Designing a minibinder for a MADF domain-containing protein from Obtectomera

Target sequence: MWSNARELEFLEAYQRESILWNPKDARYKDKQLVHDAWLRISSDLDIPVEELKKKRDSLLATYRNHRRKVRLSLQSGAGAGSVYKPFWFAYDCMNSFLHDAVTSRKTLNTDTQVTKYLFPYMKPLI

Starting binder sequence: MSVDEILNRVLALIKEFRETYNDPEIDDILEDYAFRLFMTDDDEEIVKIGVRALKYMNEQKKKKQ

This is the structural model for those sequences.
């Protein structure tokens, strides 16, 4: 079902619908316009909206993982030749339009601090 | 456990919750939380959004009991 070429085709369509991913768009989160945007992508690709949303989530998760590795490699004091370079077909495409939409970063403590603050709220749901 | 592993665990809980209850209003809210978590590189923001999402799910779970 999903080849690399089809995933890039989806990303190009997704990019054209900025209301789906750009919080700086004045129309961002307008429910009717968001609904209409998904229907346009669904019609163009001949894929149901539910499946497109699952693919969007999968691609965003992978993009975030690569983005984090790049960021951590820069923080570790790696020289230019040692900076992590994502080896993923969709990274350059997704980064081309999502890099400015990512929430600005602020350095906090390590994984232990994130775990400490989140785990009490996770436990009742497990 | 890394930040990525914890974040992936929170996202998995969101997915499981949506599949369990299949409620459109809940799904809209959790979809937005998941998107915001995908789109942040800031550990402080991860905690803030994650806590809000987890609290929301705990609250909804209590209502359905």
């Amino acid at each position: 079902m999903w080849s690399n070429a089809r995933e890039l085709e989806f990303l190009e369509a997704y990019q054209r619908e900025s209301i789906l991913w750009n919080p700086k768009d004045a129309r961002y989160k307008d429910k009717q316009l968001v609904h209409d945007a998904w229907l346009r992508i669904s019609s163009d690709l001949d894929i149901p909206v539910e499946e497109l949303k699952k693919k969007r989530d999968s691609l965003l998760a992978t993009y975030r993982n690569h983005r984090r590795k790049v960021r951590l490699s820069l923080q570790s004091g790696a020289g230019a030749g040692s900076v992590y370079k994502p080896f993923w077909f969709a990274y350059d495409c997704m980064n081309s339009f999502l890099h400015d939409a990512v929430t600005s970063r602020k350095t906090l403590n390590t994984d232990t601090q994130v775990t400490k603050y989140l785990f009490p709220y996770m436990k009742p749901l497990i | 456990m890394s930040v990525d592993e914890i974040l992936n665990r929170v996202l998995a809980l969101i997915k499981e919750f949506r599949e369990t209850y299949n409620d459109p209003e809940i799904d809209d809210i959790l979809e937005d939380y998941a998107f915001r978590l995908f789109m942040t590189d800031d550990d402080e923001e991860i905690v803030k959004i994650g806590v809000r999402a987890l609290k929301y799910m705990n609250e909804q779970k209590k209502k359905k009991q």

All structures and binding effects here are computed estimates, and only experiments could confirm them.

What happens when the starting binder takes two swaps, F to I at position 38 and G to F at position 50? Predicted affinity decreases. In the second helix, F38 lies against the target's D57, L60 and A61, while the branched I38 keeps L60 and trades the others for R64. F50 gains a contact with target L118, but the pair may suffer from losing the flat ring at 38. The starting binder remains the template, the best design so far and the basis for the next swaps.

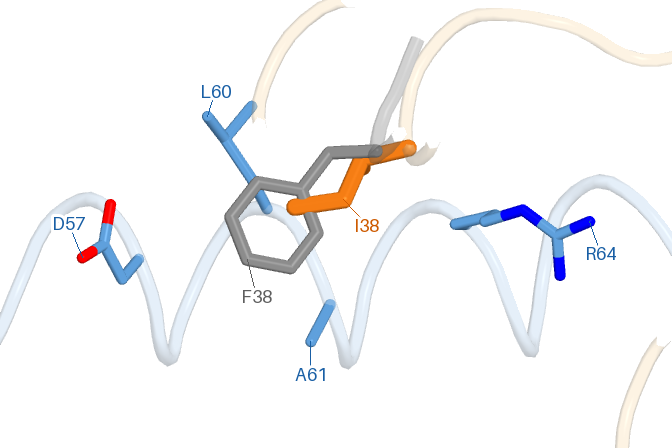
F to I at position 38 near target D57, L60, A61 and R64, with the old side chain gray, the new one orange and target residues blue. The close-ups each come from a single predicted structure, whose polar contacts are dashed; the description keeps to bonds found in a majority of the models.

What about F to Y at position 38, with N to L at position 58? Predicted affinity increases. Y38 preserves the ring's contacts and the backbone hydrogen bond to target R67. In the third helix, L58 gives up asparagine's hydrogen bond to the backbone of target Y121 and instead rests against Y121, P124 and L125, a nonpolar patch suited to leucine. Either swap could be responsible, and both enter the template.

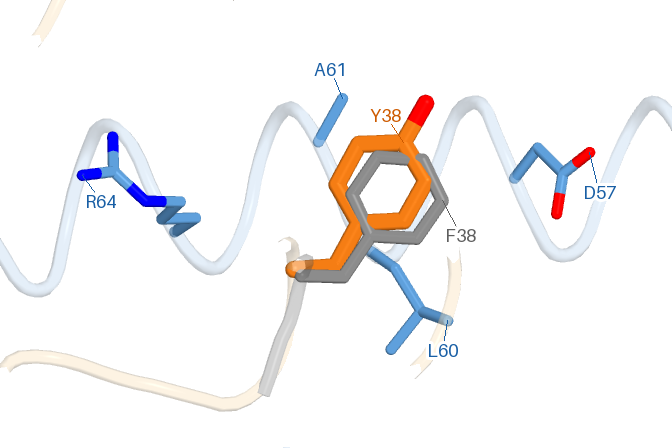
F to Y at position 38 beside target D57, L60, A61 and R64.

How does the first helix take D to Y at position 4 and L to F at position 7? Predicted affinity is about the same. Y4 loses aspartate's salt bridges to target R64 and R68, while F7 touches R64 as leucine did. Those bridges seem dispensable here, unless the larger ring at 7 compensates. The template is unchanged.

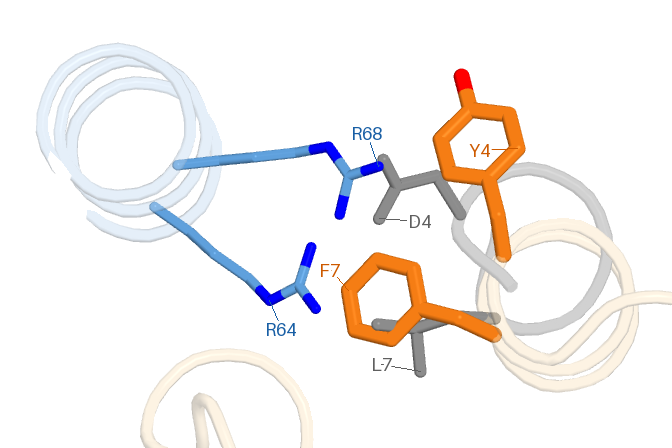
D to Y at position 4 and L to F at position 7, with target R64 and R68.

What follows from F to Q at position 35 and L to I at position 58? This design has lower predicted affinity and is set aside. F35 nestles against target W21 and L60, whereas Q35 forms hydrogen bonds to R56 and the backbone of L20. Since I58 keeps leucine's partners, the likelier cause is that polar bonds poorly replace the ring's hydrophobic contact.

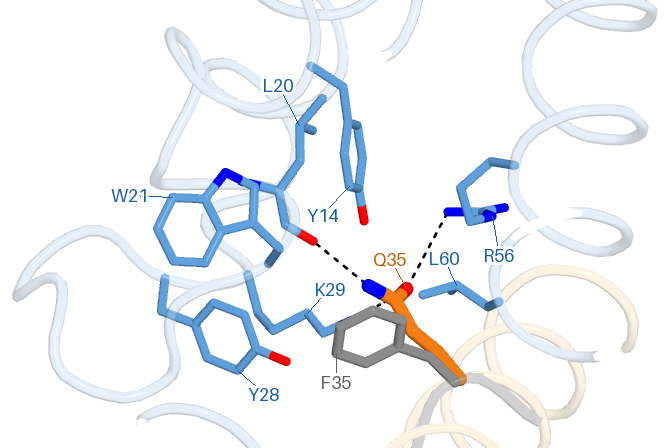
F to Q at position 35 among target residues including L20, W21, R56 and L60.

And L to E at position 13, with D to S at position 42? Predicted affinity decreases, so neither is kept. L13 in the first helix meets the target's nonpolar M122 and L125, and E13 leaves them for Y121. Loop residue 42 only grazes the target around T103 to K106 in either form. Putting a charge beside a hydrophobic patch is the more plausible cost.

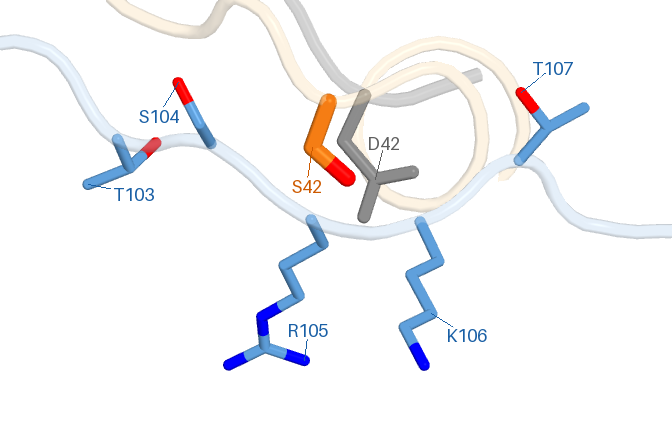
D to S at position 42 alongside target T103 to T107.

What do D to T at position 28 and L to E at position 58 do? Predicted affinity holds roughly steady. Position 28 has little to do with the target before or after. E58 loses leucine's contacts with target P124 and L125 and only brushes Y121, which suggests that those contacts are not essential. The template keeps D28 and L58.

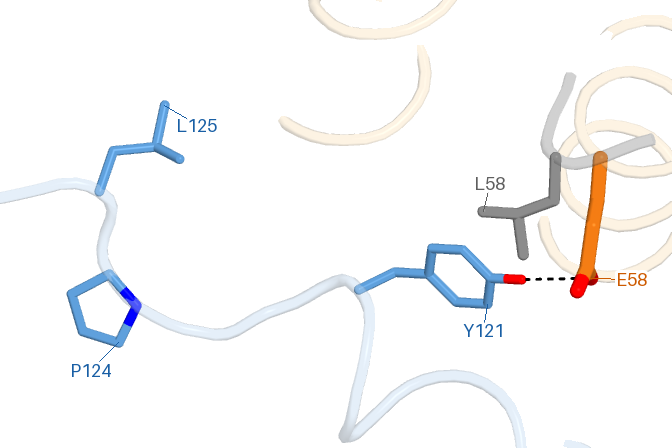
L to E at position 58 near target Y121, P124 and L125.

How does the binder fare with D to F at position 41 and E to A at position 44? Predicted affinity is far lower, and the design is dropped. In the template, loop residue D41 forms salt bridges with target R67 and R71 and a backbone hydrogen bond with T103, while E44 hydrogen bonds to T107. The new side chains cannot make those polar bonds, a possible cause of the loss. The variant's placement on the target is too uncertain to say what it touches.

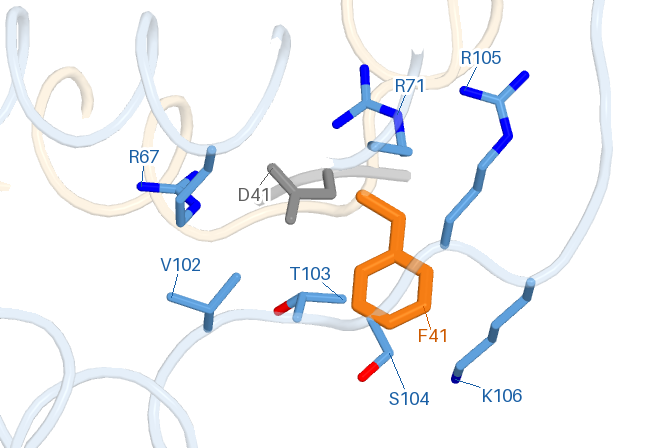
D to F at position 41, laid onto the template's pose, near target R67, R71 and V102 to K106.

What is the effect of D to S at position 32 and V to Q at position 51? There is little change in predicted affinity. S32 loses the salt bridge to target K29. Q51 keeps valine's contact with target Y121 and adds a hydrogen bond to the backbone of Y117. The effects may cancel, or both may be small, and the template stands.

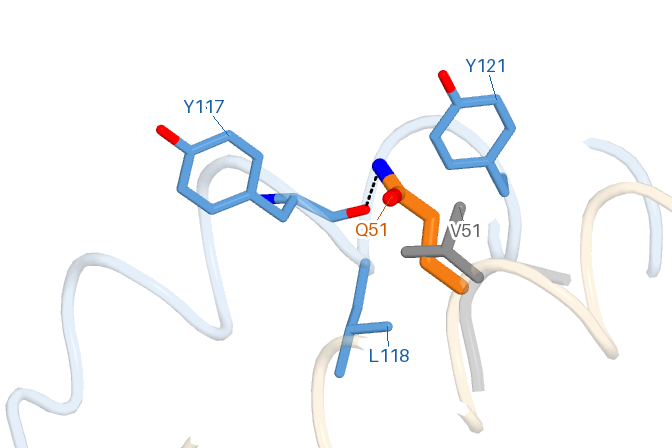
V to Q at position 51 with target Y117, L118 and Y121.

What if the third helix takes K to R at position 48 and V to K at position 51? Predicted affinity stays about level. Neither residue at 48 has a lasting target contact. K51 lies against target Y121 as valine did, plausibly using the hydrocarbon stretch of its side chain. Neither swap is adopted here.

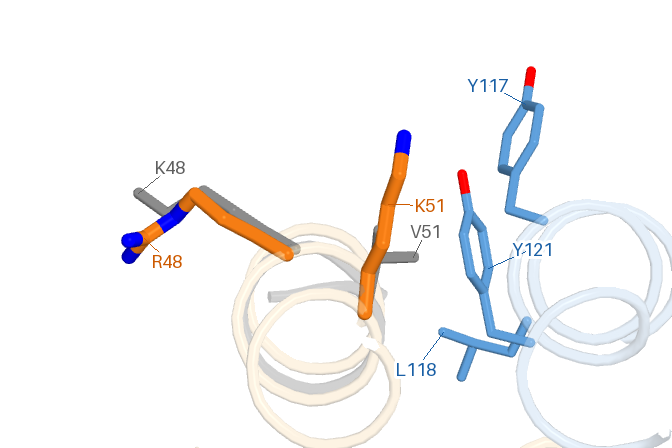
V to K at position 51 and K to R at position 48, with target Y117, L118 and Y121.

What comes of D to G at position 43 and E to K at position 44? Predicted affinity is essentially unchanged. G43 only skims target N109 and V114, which aspartate rested against, and K44 touches T107 without glutamate's hydrogen bond. The start of the third helix appears tolerant, which points toward position 41 in the earlier loss with F41 and A44. The template stays as it is.

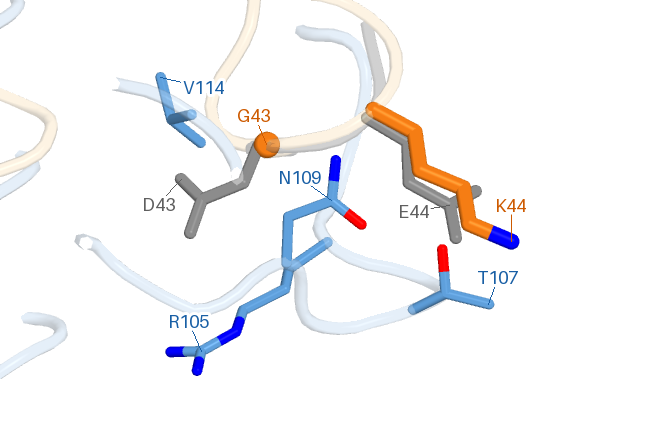
D to G at position 43 and E to K at position 44, near target R105, T107, N109 and V114.

How about M to L at position 1 and Y to M at position 38? Predicted affinity decreases sharply, and the swaps are discarded. L1 loses a backbone hydrogen bond to target T115. M38 still reaches target D57, L60 and A61, but its backbone bond to R67 is gone. Alongside the isoleucine result, this suggests that 38 prefers an aromatic ring, though neither swap is tested alone.

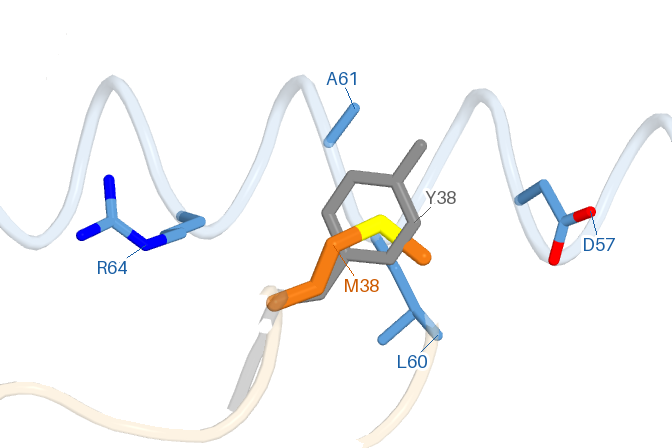
Y to M at position 38 beside target D57, L60, A61 and R64.

What results from L to H at position 7 and N to D at position 8? Predicted affinity is higher. H7 keeps leucine's contact with target R64 and adds a hydrogen bond to it. N8 has no stable partner, but D8 forms a salt bridge with target R68, while the binder's D4 shifts from R68 to R71. Polar and acidic groups probably suit this arginine-rich surface, and the design becomes the template.

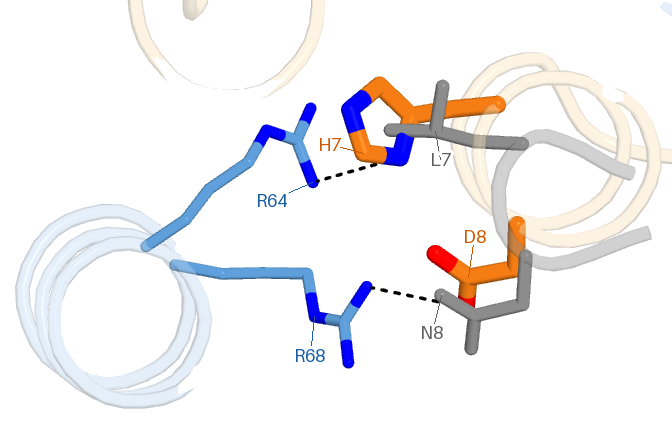
L to H at position 7 and N to D at position 8, with target R64 and R68.

What happens with I to M at position 46 and V to K at position 51? Predicted affinity increases. I46 hardly reaches target R64, whereas the longer, flexible M46 settles against L118. K51 meets target Y121 in place of valine's contacts in this template, Y117 and L118. Lysine made little difference earlier, so methionine's hydrophobic contact is the likelier contributor, although the background has changed. Both swaps join the template.

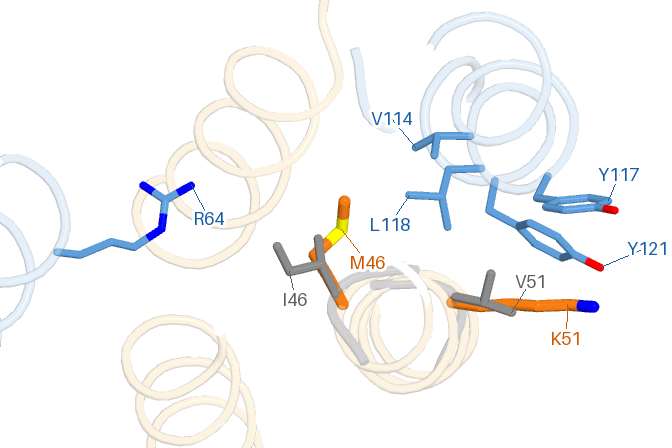
V to K at position 51 and I to M at position 46, near target R64, V114, Y117, L118 and Y121.

How do D to F at position 4 and K to Y at position 55 compare? Predicted affinity is much lower, so neither is retained. F4 rests on target R64 and R68 but cannot keep the salt bridge to R71, and the binder's D8 loses its bridge to R68. Y55 touches target Y121 just as lysine did. Disturbed charge pairing may contribute, but tyrosine at 4 was tolerated in an earlier template, so the cause is uncertain.

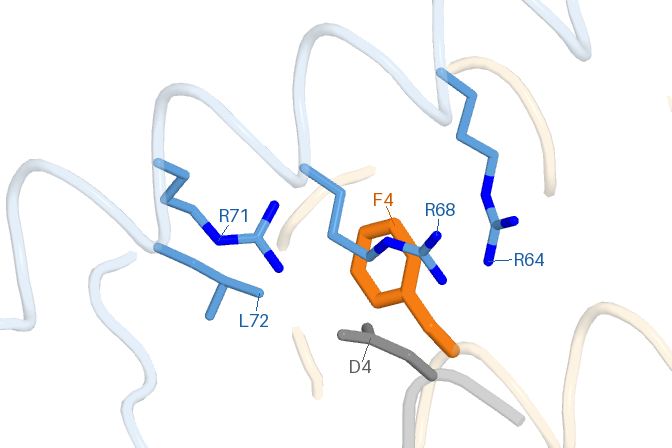
D to F at position 4 among target R64, R68, R71 and L72.

What about I to A at position 6 and V to I at position 47? Predicted affinity barely moves. The small A6 keeps target V114 but loses T115 and L118. I47 stays on target V114 and L118 and trades Y117 for Q113. This patch seems to accept some redistribution of nonpolar bulk, and the template is left alone.

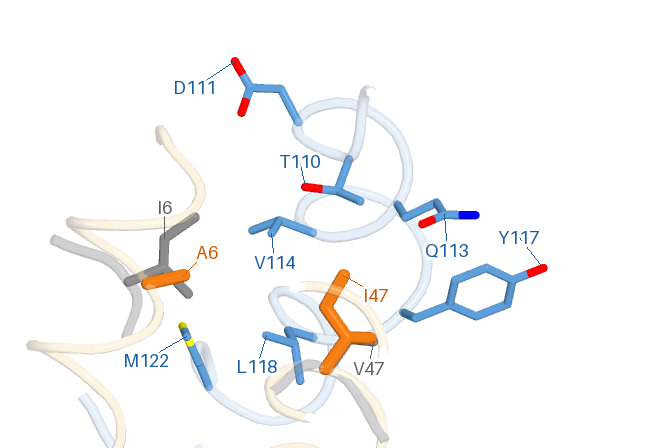
V to I at position 47 and I to A at position 6, near target residues including Q113, V114, Y117 and L118.

What do S to N at position 2 and F to A at position 17 bring? There is a large decrease in predicted affinity, and the design is abandoned. Position 2 only brushes target D111 either way. A17 loses the ring's contact with target L125, and the salt bridges from binder D4 and D8 also disappear. The missing ring may have supported the first helix as a whole.

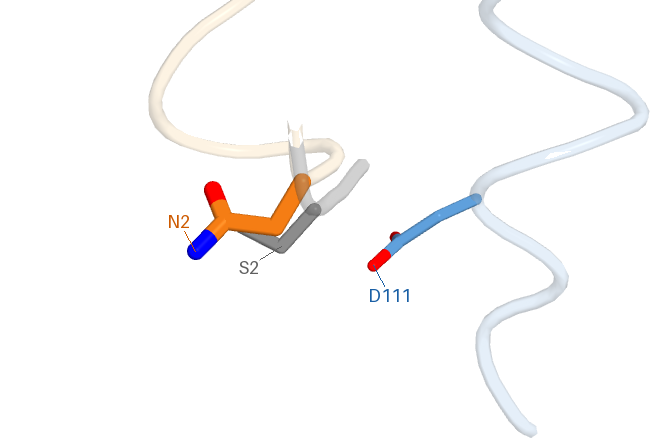
S to N at position 2 beside target D111.

How does the second helix respond to D to E at position 32 and M to I at position 39? Predicted affinity is lower. E32 retains the salt bridge to target K29 and adds a hydrogen bond to Y28. M39 reaches target L98, A101 and V102 and makes a backbone hydrogen bond with T103, but I39 makes only glancing contacts. The shorter, branched side chain probably fills this site poorly. The template keeps D32 and M39.

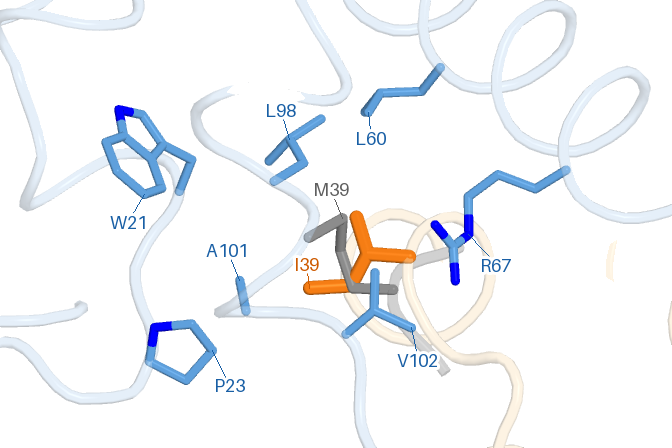
M to I at position 39 among target residues including L60, L98, A101 and V102.

What follows from D to E at position 4 and F to H at position 35? Predicted affinity decreases greatly, and neither swap is kept. E4 bridges to target R64 and R68 instead of R71, while the binder's D8 loses R64. H35 touches target R56 and L60 but leaves W21. As with glutamine, a more polar residue at 35 loses the tryptophan contact, a plausible cause, though the rearranged salt bridges may also matter.

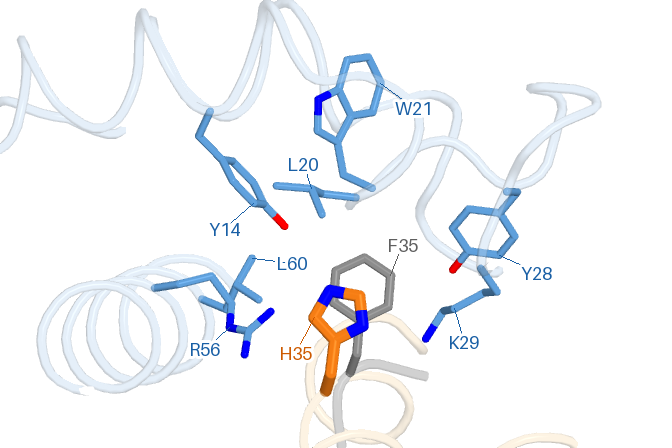
F to H at position 35 near target residues including W21, R56 and L60.

And E to Y at position 31, with L to K at position 58? Predicted affinity is far lower. Y31 lies against target K53 and D57 but lacks glutamate's salt bridges to K53 and R56. K58 keeps only P124 from leucine's patch on the target. Since glutamate was tolerated at 58, the lost acid at 31 is the stronger suspect, though lysine could add to the cost. The template is unchanged.

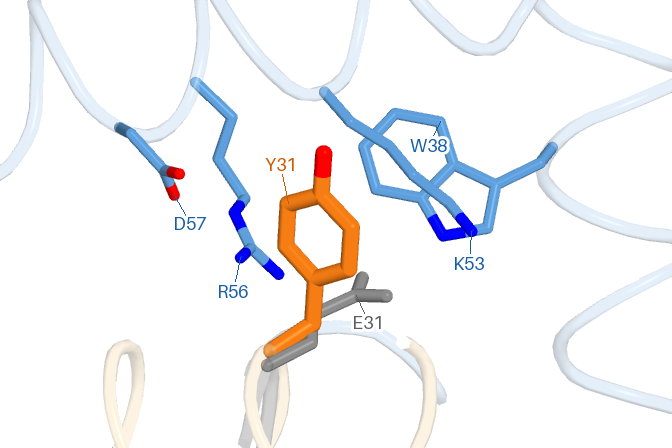
E to Y at position 31 with target W38, K53, R56 and D57.

Which design comes out best? It is the template carrying H7, D8, Y38, M46, K51 and L58. Its modelled interface is confident, and its predicted affinity is far higher than the starting binder's.

Final binder sequence: MSVDEIHDRVLALIKEFRETYNDPEIDDILEDYAFRLYMTDDDEEMVKIGKRALKYMLEQKKKKQ

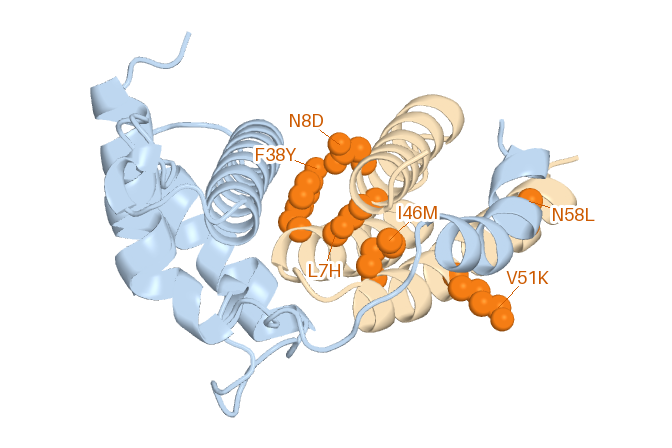
The final complex, with the target pale blue, the binder pale orange and side chains that differ from the start as orange spheres.

What does this target want from a binder? Because the swaps come in pairs, single-position preferences are inferences. The predictions favor a hydrophobic center on the binder's second helix: phenylalanine at 35 against target W21 and L60, an aromatic ring at 38 over D57, L60 and A61, and methionine at 39 reaching L98, A101 and V102. They also favor nonpolar binder residues L13, F17 and M46 along the target's L118, M122 and L125.

Around these, the predictions favor partners for the target's positive charges: binder E31 for K53 and R56, D41 for R67, and H7 with D8 for R64 and R68, with D4 best left in place. Binder positions 32, 43, 44 and 51 look more forgiving. The swaps to avoid are those that put polar residues at 13 or 35, remove the rings at 17 or 38, shorten 39, or replace the acids at 31 or 41 with aromatics.